User: The target is Immunoglobulin, from Ruminococcus.

Target sequence: MSDKLIRAERETIIIYNELDDAYIIDSSVQKHIRRFDKLGYECTDTQLYDDGTVCSKSYRVPVRAISFRNPEKRKVTEEQRQAARERFAKMRAEK

Starting antibody Fv, with heavy (HC) and light (LC) chains each numbered sequentially: VH: EVQLVESGGGLIQPGGSLRLSCAASGLILSFYNMHWVRQAPGKGLEWVSVLRLSERTEYADSVKGRFTISRNNSKNTLYLQMNSLRAEDTAIYYCARQTYMGLASWGQGTLVTVSS VL: DIQMTQSPSSVSASVGDRVTITCRASQGISITLAWYQQKPGKAPQLLIYAASNLASGVPPRFSGSGSGTDFTLTITSLQPEDFASYYCQQATYGPPSTFGGGTKVEIK

In silico complex, binder last:
Amino acid sequence: MSDKLIRAERETIIIYNELDDAYIIDSSVQKHIRRFDKLGYECTDTQLYDDGTVCSKSYRVPVRAISFRNPEKRKVTEEQRQAARERFAKMRAEK
Amino acid sequence: EVQLVESGGGLIQPGGSLRLSCAASGLILSFYNMHWVRQAPGKGLEWVSVLRLSERTEYADSVKGRFTISRNNSKNTLYLQMNSLRAEDTAIYYCARQTYMGLASWGQGTLVTVSS
Amino acid sequence: DIQMTQSPSSVSASVGDRVTITCRASQGISITLAWYQQKPGKAPQLLIYAASNLASGVPPRFSGSGSGTDFTLTITSLQPEDFASYYCQQATYGPPSTFGGGTKVEIK
Repeated sequence: MSDKLIRAERETIIIYNELDDAYIIDSSVQKHIRRFDKLGYECTDTQLYDDGTVCSKSYRVPVRAISFRNPEKRKVTEEQRQAARERFAKMRAEK
Repeated sequence: EVQLVESGGGLIQPGGSLRLSCAASGLILSFYNMHWVRQAPGKGLEWVSVLRLSERTEYADSVKGRFTISRNNSKNTLYLQMNSLRAEDTAIYYCARQTYMGLASWGQGTLVTVSS
Repeated sequence: DIQMTQSPSSVSASVGDRVTITCRASQGISITLAWYQQKPGKAPQLLIYAASNLASGVPPRFSGSGSGTDFTLTITSLQPEDFASYYCQQATYGPPSTFGGGTKVEIK
């Protein structure tokens, strides 16, 4: 590709279909590409810009590597944070 | 069952145009990188083009500027528009679906003959 | 462009023979190599992907090995249905994607 993608054109696409029973992830978002490479996902395609730098990569990702989380995060109370601080302080002192 | 069926091949004079079609069943084309590969009579395989699931395209140098890969998602059909045809474009043209690091599904091919 | 040099261009063999086909890439391609079988008048079929993984339905007499630049397809006991042409392909899918010149395996 001759022209670099601008921010609005960069995307991560995740596709699941039952035929393959796996996820296909295609990304032109550089931080996602670095993360997927670090995680060791199987790269199935690479597209380069004309200057040889990576434009996008595709990956085959097993089903168990993807989970759909509840967006409601558990809140940690001040009591729980304080108890954790006290446990860590106690462990350091016992050395 | 995955099936790819090419059509639109035929005899054409040099400088002519032709559009090949690849109708797919048992899969959604837009989920995969789709390729055209050709084979001249008695010769080996030559990669021609890819349409990625991202809709970005790439072409072999021998066909750049003359051939255009595209698809119609509602018809689940891949196309190869071939312009300014030359004798060296004579080949069986296959469409192929990429899975993993290989072309796992192939059509039967359609013959294009470019001759005076 | 990555050139794929495949050898031999043809081999005459008998049923039961061991056949070895090699493919060399002009630069390192890691394990991103595929092998295809093509019978006369038919479309190619995927035999091996990622250098060594058998495609679905491929008999275990086929095996692939190698990484980097040097790759091998081996048929350990040639059967009548194995008389065909064989192609390697560099499958990094950075264009251009390229095939080897092919190897025709024929009856001796």

Reply: All structures and binding changes here are computed predictions, not experimental observations.

User: What happens with HC phenylalanine 31 to tyrosine, HC arginine 56 to leucine and LC tyrosine 93 to lysine?

Reply: This mutant is predicted to bind more weakly than the start. It has no reliable pose, but leucine cannot make HC Arg56's hydrogen bonds to target Gln47 and Ser56, which may contribute.

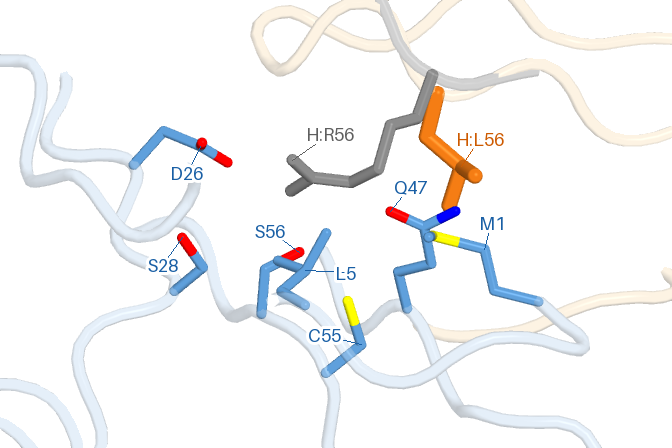
HC arginine 56 to leucine overlaid on the earlier pose, with the old side chain gray, the new orange, and target residues including Gln47 and Ser56 blue. The close-ups each come from a single predicted structure, whose polar contacts are dashed; only those that persist from model to model count as bonds in the text.

User: And HC arginine 52 to asparagine, arginine 56 to leucine and glutamate 58 to methionine?

Reply: These are predicted to impair binding. The new contacts are uncertain, but all three original residues touch target Gln47, and asparagine lacks the charge for HC Arg52's salt bridge to target Asp45.

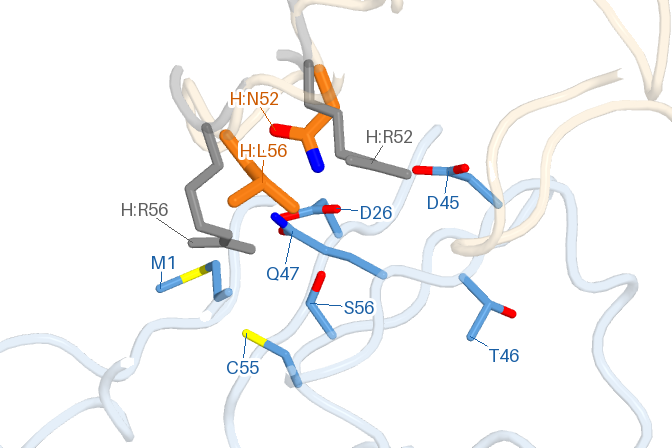
HC arginine 56 to leucine and arginine 52 to asparagine, overlaid near target Asp45 and Gln47.

User: What about HC threonine 99 to lysine with LC glycine 94 to asparagine?

Reply: The pair is predicted to weaken binding. HC Thr99 has no steady contact, LC Gly94 only grazes target Thr46, and the mutant's placement is uncertain, so contacts offer no explanation.

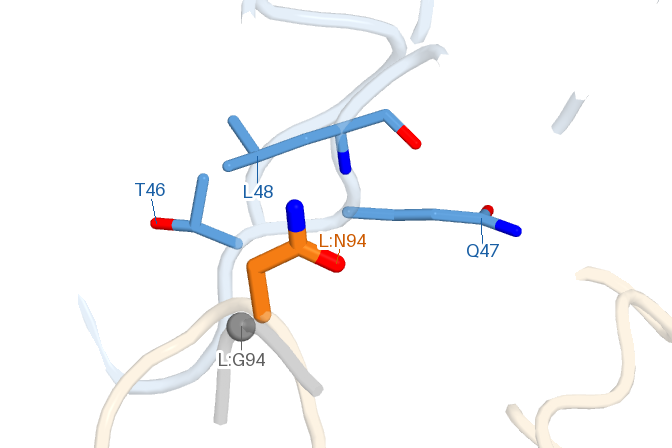
LC glycine 94 to asparagine, overlaid near target Thr46 and Leu48.

User: And HC glutamate 58 to asparagine with HC threonine 99 to lysine?

Reply: Weaker binding is again predicted. HC Glu58's hydrogen bond to target Gln47 may be lost, though no dependable pose shows this.

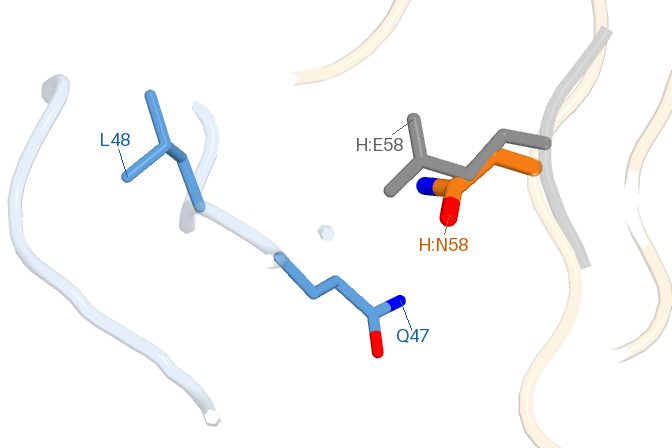
HC glutamate 58 to asparagine beside target Gln47 and Leu48.

User: How about HC asparagine 33 to histidine, serine 54 to isoleucine and glutamate 58 to proline?

Reply: They are predicted to impair binding, leaving the pose unresolved. Hydrogen bonds from HC Asn33 to target Asp45 and HC Glu58 to target Gln47 are at risk, and proline may distort the backbone.

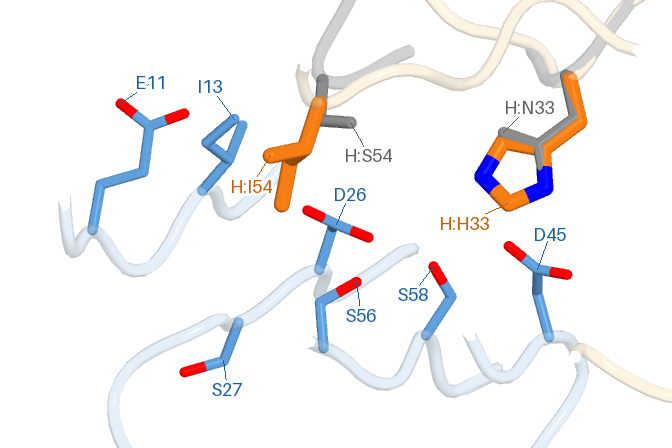
HC serine 54 to isoleucine and asparagine 33 to histidine, overlaid near target Ile13, Asp26 and Asp45.

User: What of HC methionine 101 to tyrosine with LC proline 95 to tyrosine?

Reply: Predicted binding is essentially unchanged, so the start remains the running best. The original residues make little contact, whereas HC Tyr101 hydrogen bonds to target Glu42 and LC Tyr95 to target Asp45. HC Arg52 and Arg56 gain salt bridges to target Asp26. Lost hydrogen bonds to target Asp20 and the Thr44 backbone may offset these gains.

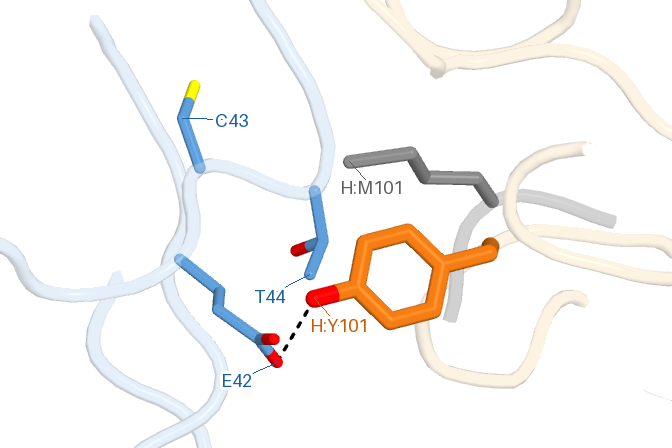
HC methionine 101 to tyrosine beside target Glu42, Cys43 and Thr44.

User: And HC tyrosine 32 to leucine, asparagine 33 to arginine and leucine 53 to methionine?

Reply: This mutant is predicted to bind more weakly. Its contacts are unclear, but leucine cannot reproduce HC Tyr32's hydrogen bonds to target Asn17 and Asp20, one plausible cost.

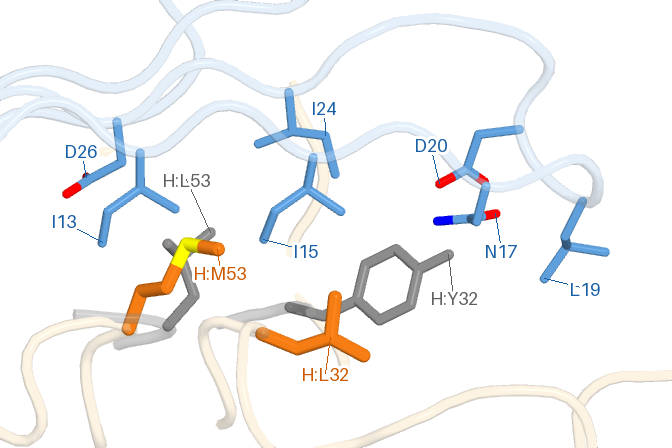
HC leucine 53 to methionine and tyrosine 32 to leucine, overlaid near target Asn17, Asp20 and Asp26.

User: What about HC phenylalanine 31 to glutamine and arginine 52 to glycine?

Reply: Together they are predicted to weaken binding. No pose is trustworthy, but likely costs are the ring resting against target Ile15 and Asn17 and the salt bridge to target Asp45.

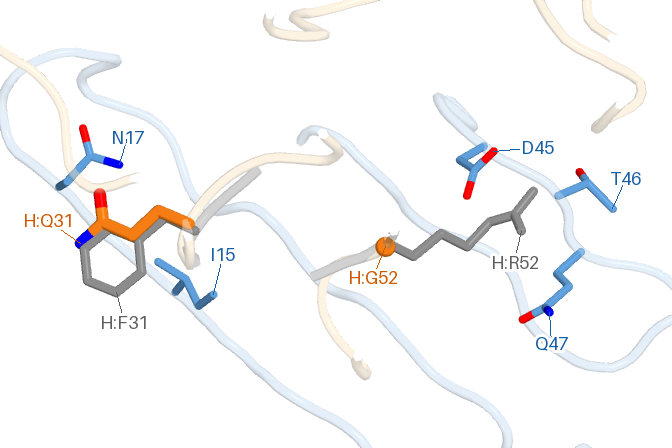
HC arginine 52 to glycine and phenylalanine 31 to glutamine, overlaid near target Ile15 and Asp45.

User: And HC threonine 57 to glutamine with LC tyrosine 93 to aspartate?

Reply: These are predicted to impair binding, for no reason evident from contacts. HC Thr57 has no stable partner, LC Tyr93 only brushes target Thr46, and the new pose is uncertain.

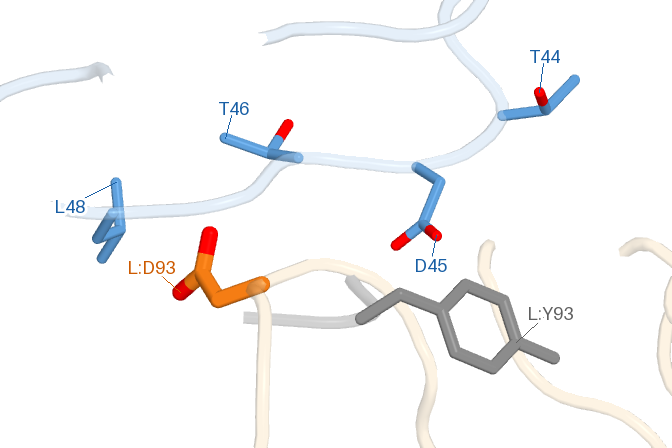
LC tyrosine 93 to aspartate near target Asp45 and Thr46.

User: How about HC phenylalanine 31 to proline, HC arginine 56 to leucine and LC tyrosine 93 to phenylalanine?

Reply: Binding is predicted to weaken, with no settled pose. Losing HC Phe31's packing against target Ile15 and HC Arg56's hydrogen bonds could contribute.

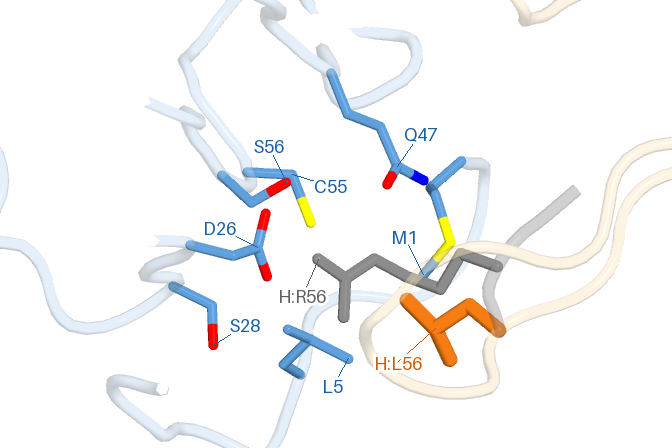
HC arginine 56 to leucine near target Gln47 and Ser56.

User: And HC arginine 52 to lysine, HC methionine 101 to leucine and LC glycine 94 to leucine?

Reply: This mutant is predicted to bind more weakly and cannot be placed reliably. Lysine keeps the charge but may fit target Asp45 and Gln47 less well than arginine's broad, flat tip. Either leucine could also be responsible.

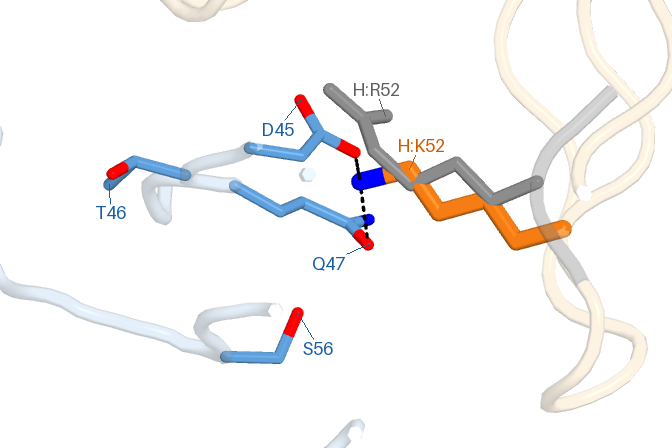
HC arginine 52 to lysine near target Asp45 and Gln47.

User: What about HC methionine 101 to tyrosine, LC threonine 92 to glycine and LC proline 95 to tyrosine?

Reply: This combination is predicted to strengthen binding and becomes the running best. LC Thr92 only skims the target, whereas Gly92 forms a backbone-to-backbone hydrogen bond with Thr46 in a target strand. HC Tyr101 hydrogen bonds to the target Cys43 backbone and LC Tyr95 to target Asp45, which loses its bond to HC Asn33.

The tyrosines alone leave predicted binding unchanged, so glycine makes the difference in their presence, perhaps by letting the loop approach the strand.

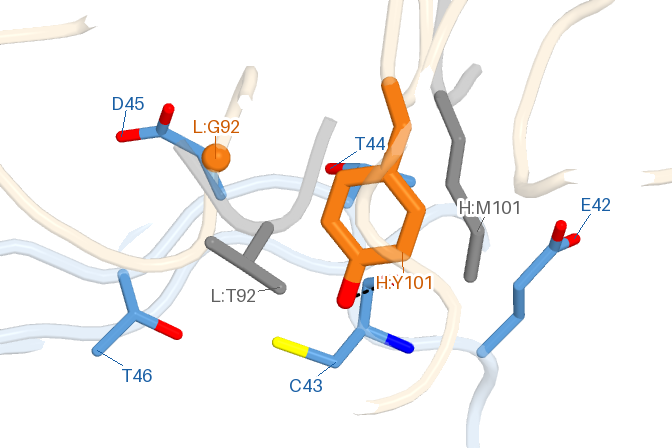
HC methionine 101 to tyrosine and LC threonine 92 to glycine along target Glu42 through Thr46.

User: And HC tyrosine 32 to phenylalanine with HC serine 54 to arginine?

Reply: This mutant is predicted to bind far more weakly than the running best. Its pose is uncertain, but phenylalanine lacks the hydroxyl for bonding to target Asn17 and Asp20, and arginine may crowd target Glu11, Ile13 and Asp26, which serine just reaches.

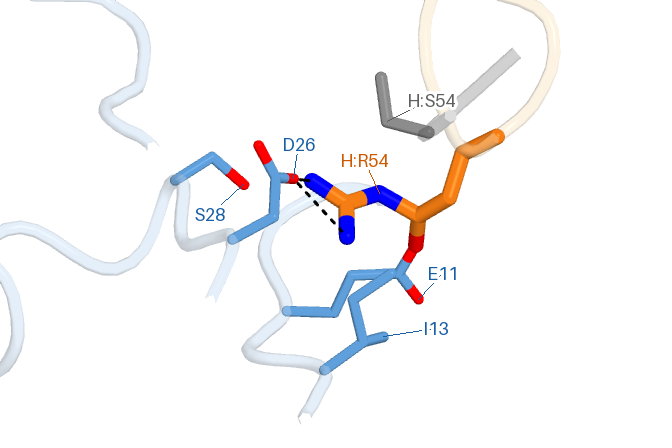
HC serine 54 to arginine near target Glu11, Ile13 and Asp26.

User: What of HC serine 54 to aspartate and tyrosine 101 to leucine?

Reply: They are predicted to impair binding severely, with no dependable pose. Aspartate may repel target Glu11 and Asp26, while leucine cannot keep tyrosine's hydrogen bond to target Cys43.

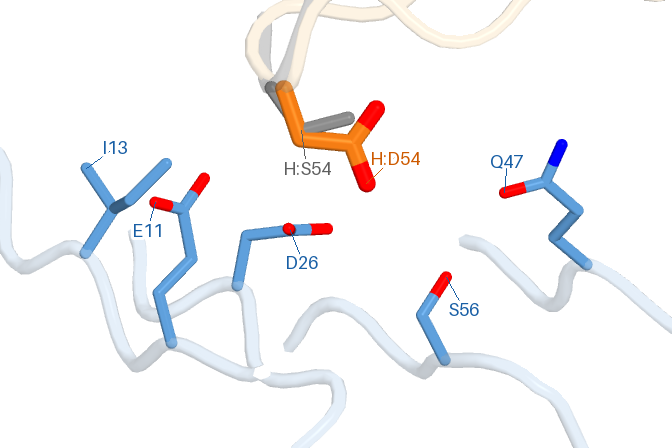
HC serine 54 to aspartate near target Glu11 and Asp26.

User: And HC glutamate 58 to asparagine with LC glycine 94 to asparagine?

Reply: The pair is predicted to improve binding and is carried forward. Where glycine makes only glancing contact, LC Asn94 packs against target Leu48 and hydrogen bonds to its backbone. That may outweigh HC position 58's reduced contact with target Gln47 and HC Arg52's lost salt bridge to target Asp26. Each substitution fares poorly alongside HC Lys99 in the starting design, so context seems to matter.

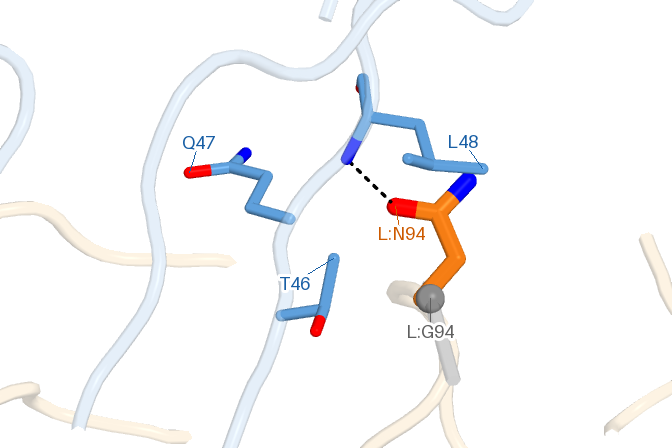
LC glycine 94 to asparagine beside target Gln47 and Leu48.

User: How about HC tyrosine 101 to phenylalanine with LC tyrosine 93 to arginine?

Reply: These are predicted to weaken binding greatly, and the pose shifts. HC position 101 leaves target Cys43 and Thr44 for Ile13 and Asp26. LC position 93 trades packing against target Leu48 for salt bridges to Glu11 and Asp26, which apparently cannot compensate for the lost arrangement.

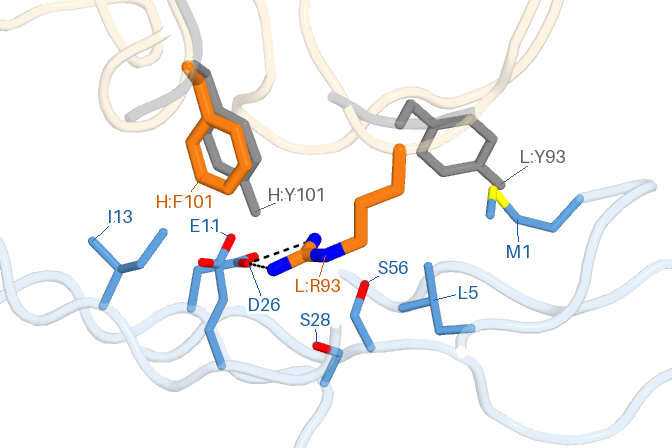
LC tyrosine 93 to arginine and HC tyrosine 101 to phenylalanine near target Glu11, Ile13 and Asp26, with the old binder overlaid on the new pose.

User: And HC threonine 99 to lysine, HC glycine 102 to proline and LC alanine 55 to glutamine?

Reply: This mutant is predicted to bind more tightly and becomes the running best. HC Lys99 forms a salt bridge with target Asp20, where threonine has no steady contact, and HC Tyr101 gains a hydrogen bond to target Glu42. The other two positions make no lasting contact before or after, though proline may stiffen the loop. Lysine also appears in two rejected mutants, so it may need this setting, and no substitution earns sole credit.

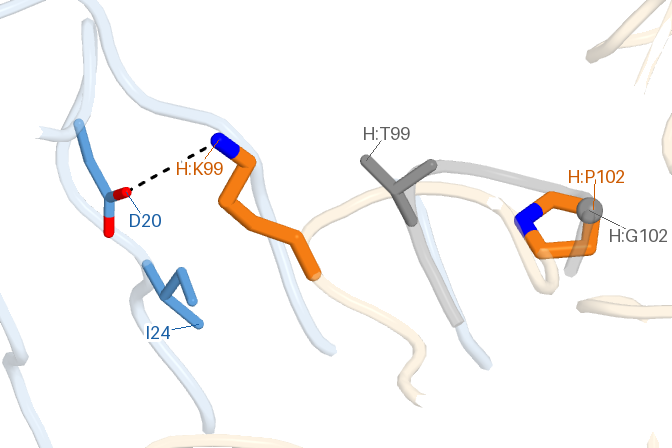
HC threonine 99 to lysine and glycine 102 to proline, with target Asp20 and Ile24.

User: Which design is best overall?

Reply: That last mutant, which is predicted to bind far more tightly than the start. It carries HC Asn58, Lys99, Tyr101 and Pro102, and LC Gln55, Gly92, Asn94 and Tyr95.

Final sequence: VH: EVQLVESGGGLIQPGGSLRLSCAASGLILSFYNMHWVRQAPGKGLEWVSVLRLSERTNYADSVKGRFTISRNNSKNTLYLQMNSLRAEDTAIYYCARQKYYPLASWGQGTLVTVSS VL: DIQMTQSPSSVSASVGDRVTITCRASQGISITLAWYQQKPGKAPQLLIYAASNLQSGVPPRFSGSGSGTDFTLTITSLQPEDFASYYCQQAGYNYPSTFGGGTKVEIK

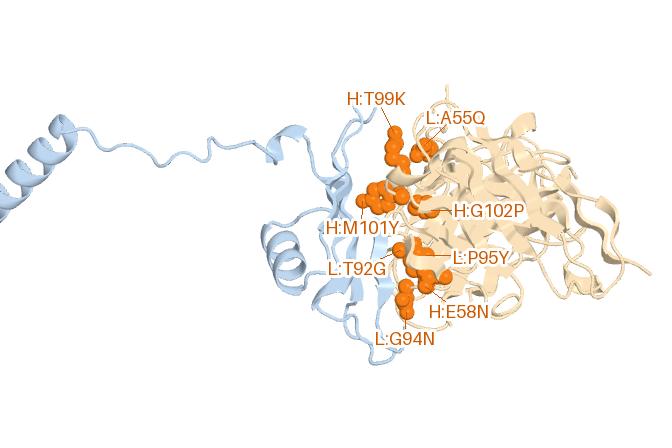
The final complex, with the target pale blue, the binder pale orange and side chains that differ from the start as orange spheres.

User: What does this target want from a binder?

Reply: The predictions favor hydrogen bonding and packing along target Glu42 through Leu48. Tyrosines at HC 101 and LC 95 supply both, LC Gly92 pairs with the backbone, and LC Tyr93 and Asn94 cover target Leu48. The polar HC Asn33, Arg52, Arg56 and Asn58 together engage target Asp45, Gln47 and Ser56.

Around target Asp20 and Asp21, they favor tyrosines at HC 32 and 100 and, in the final setting, lysine at HC 99. Hydrophobic HC Phe31 and Leu53 cover the target's Ile13 and Ile15 patch.

They disfavor combinations that replace the HC arginines or Phe31, remove hydrogen-bonding tyrosine hydroxyls, or put charge at HC 54 or LC 93. Because substitutions come in groups, these single-position preferences remain inferences.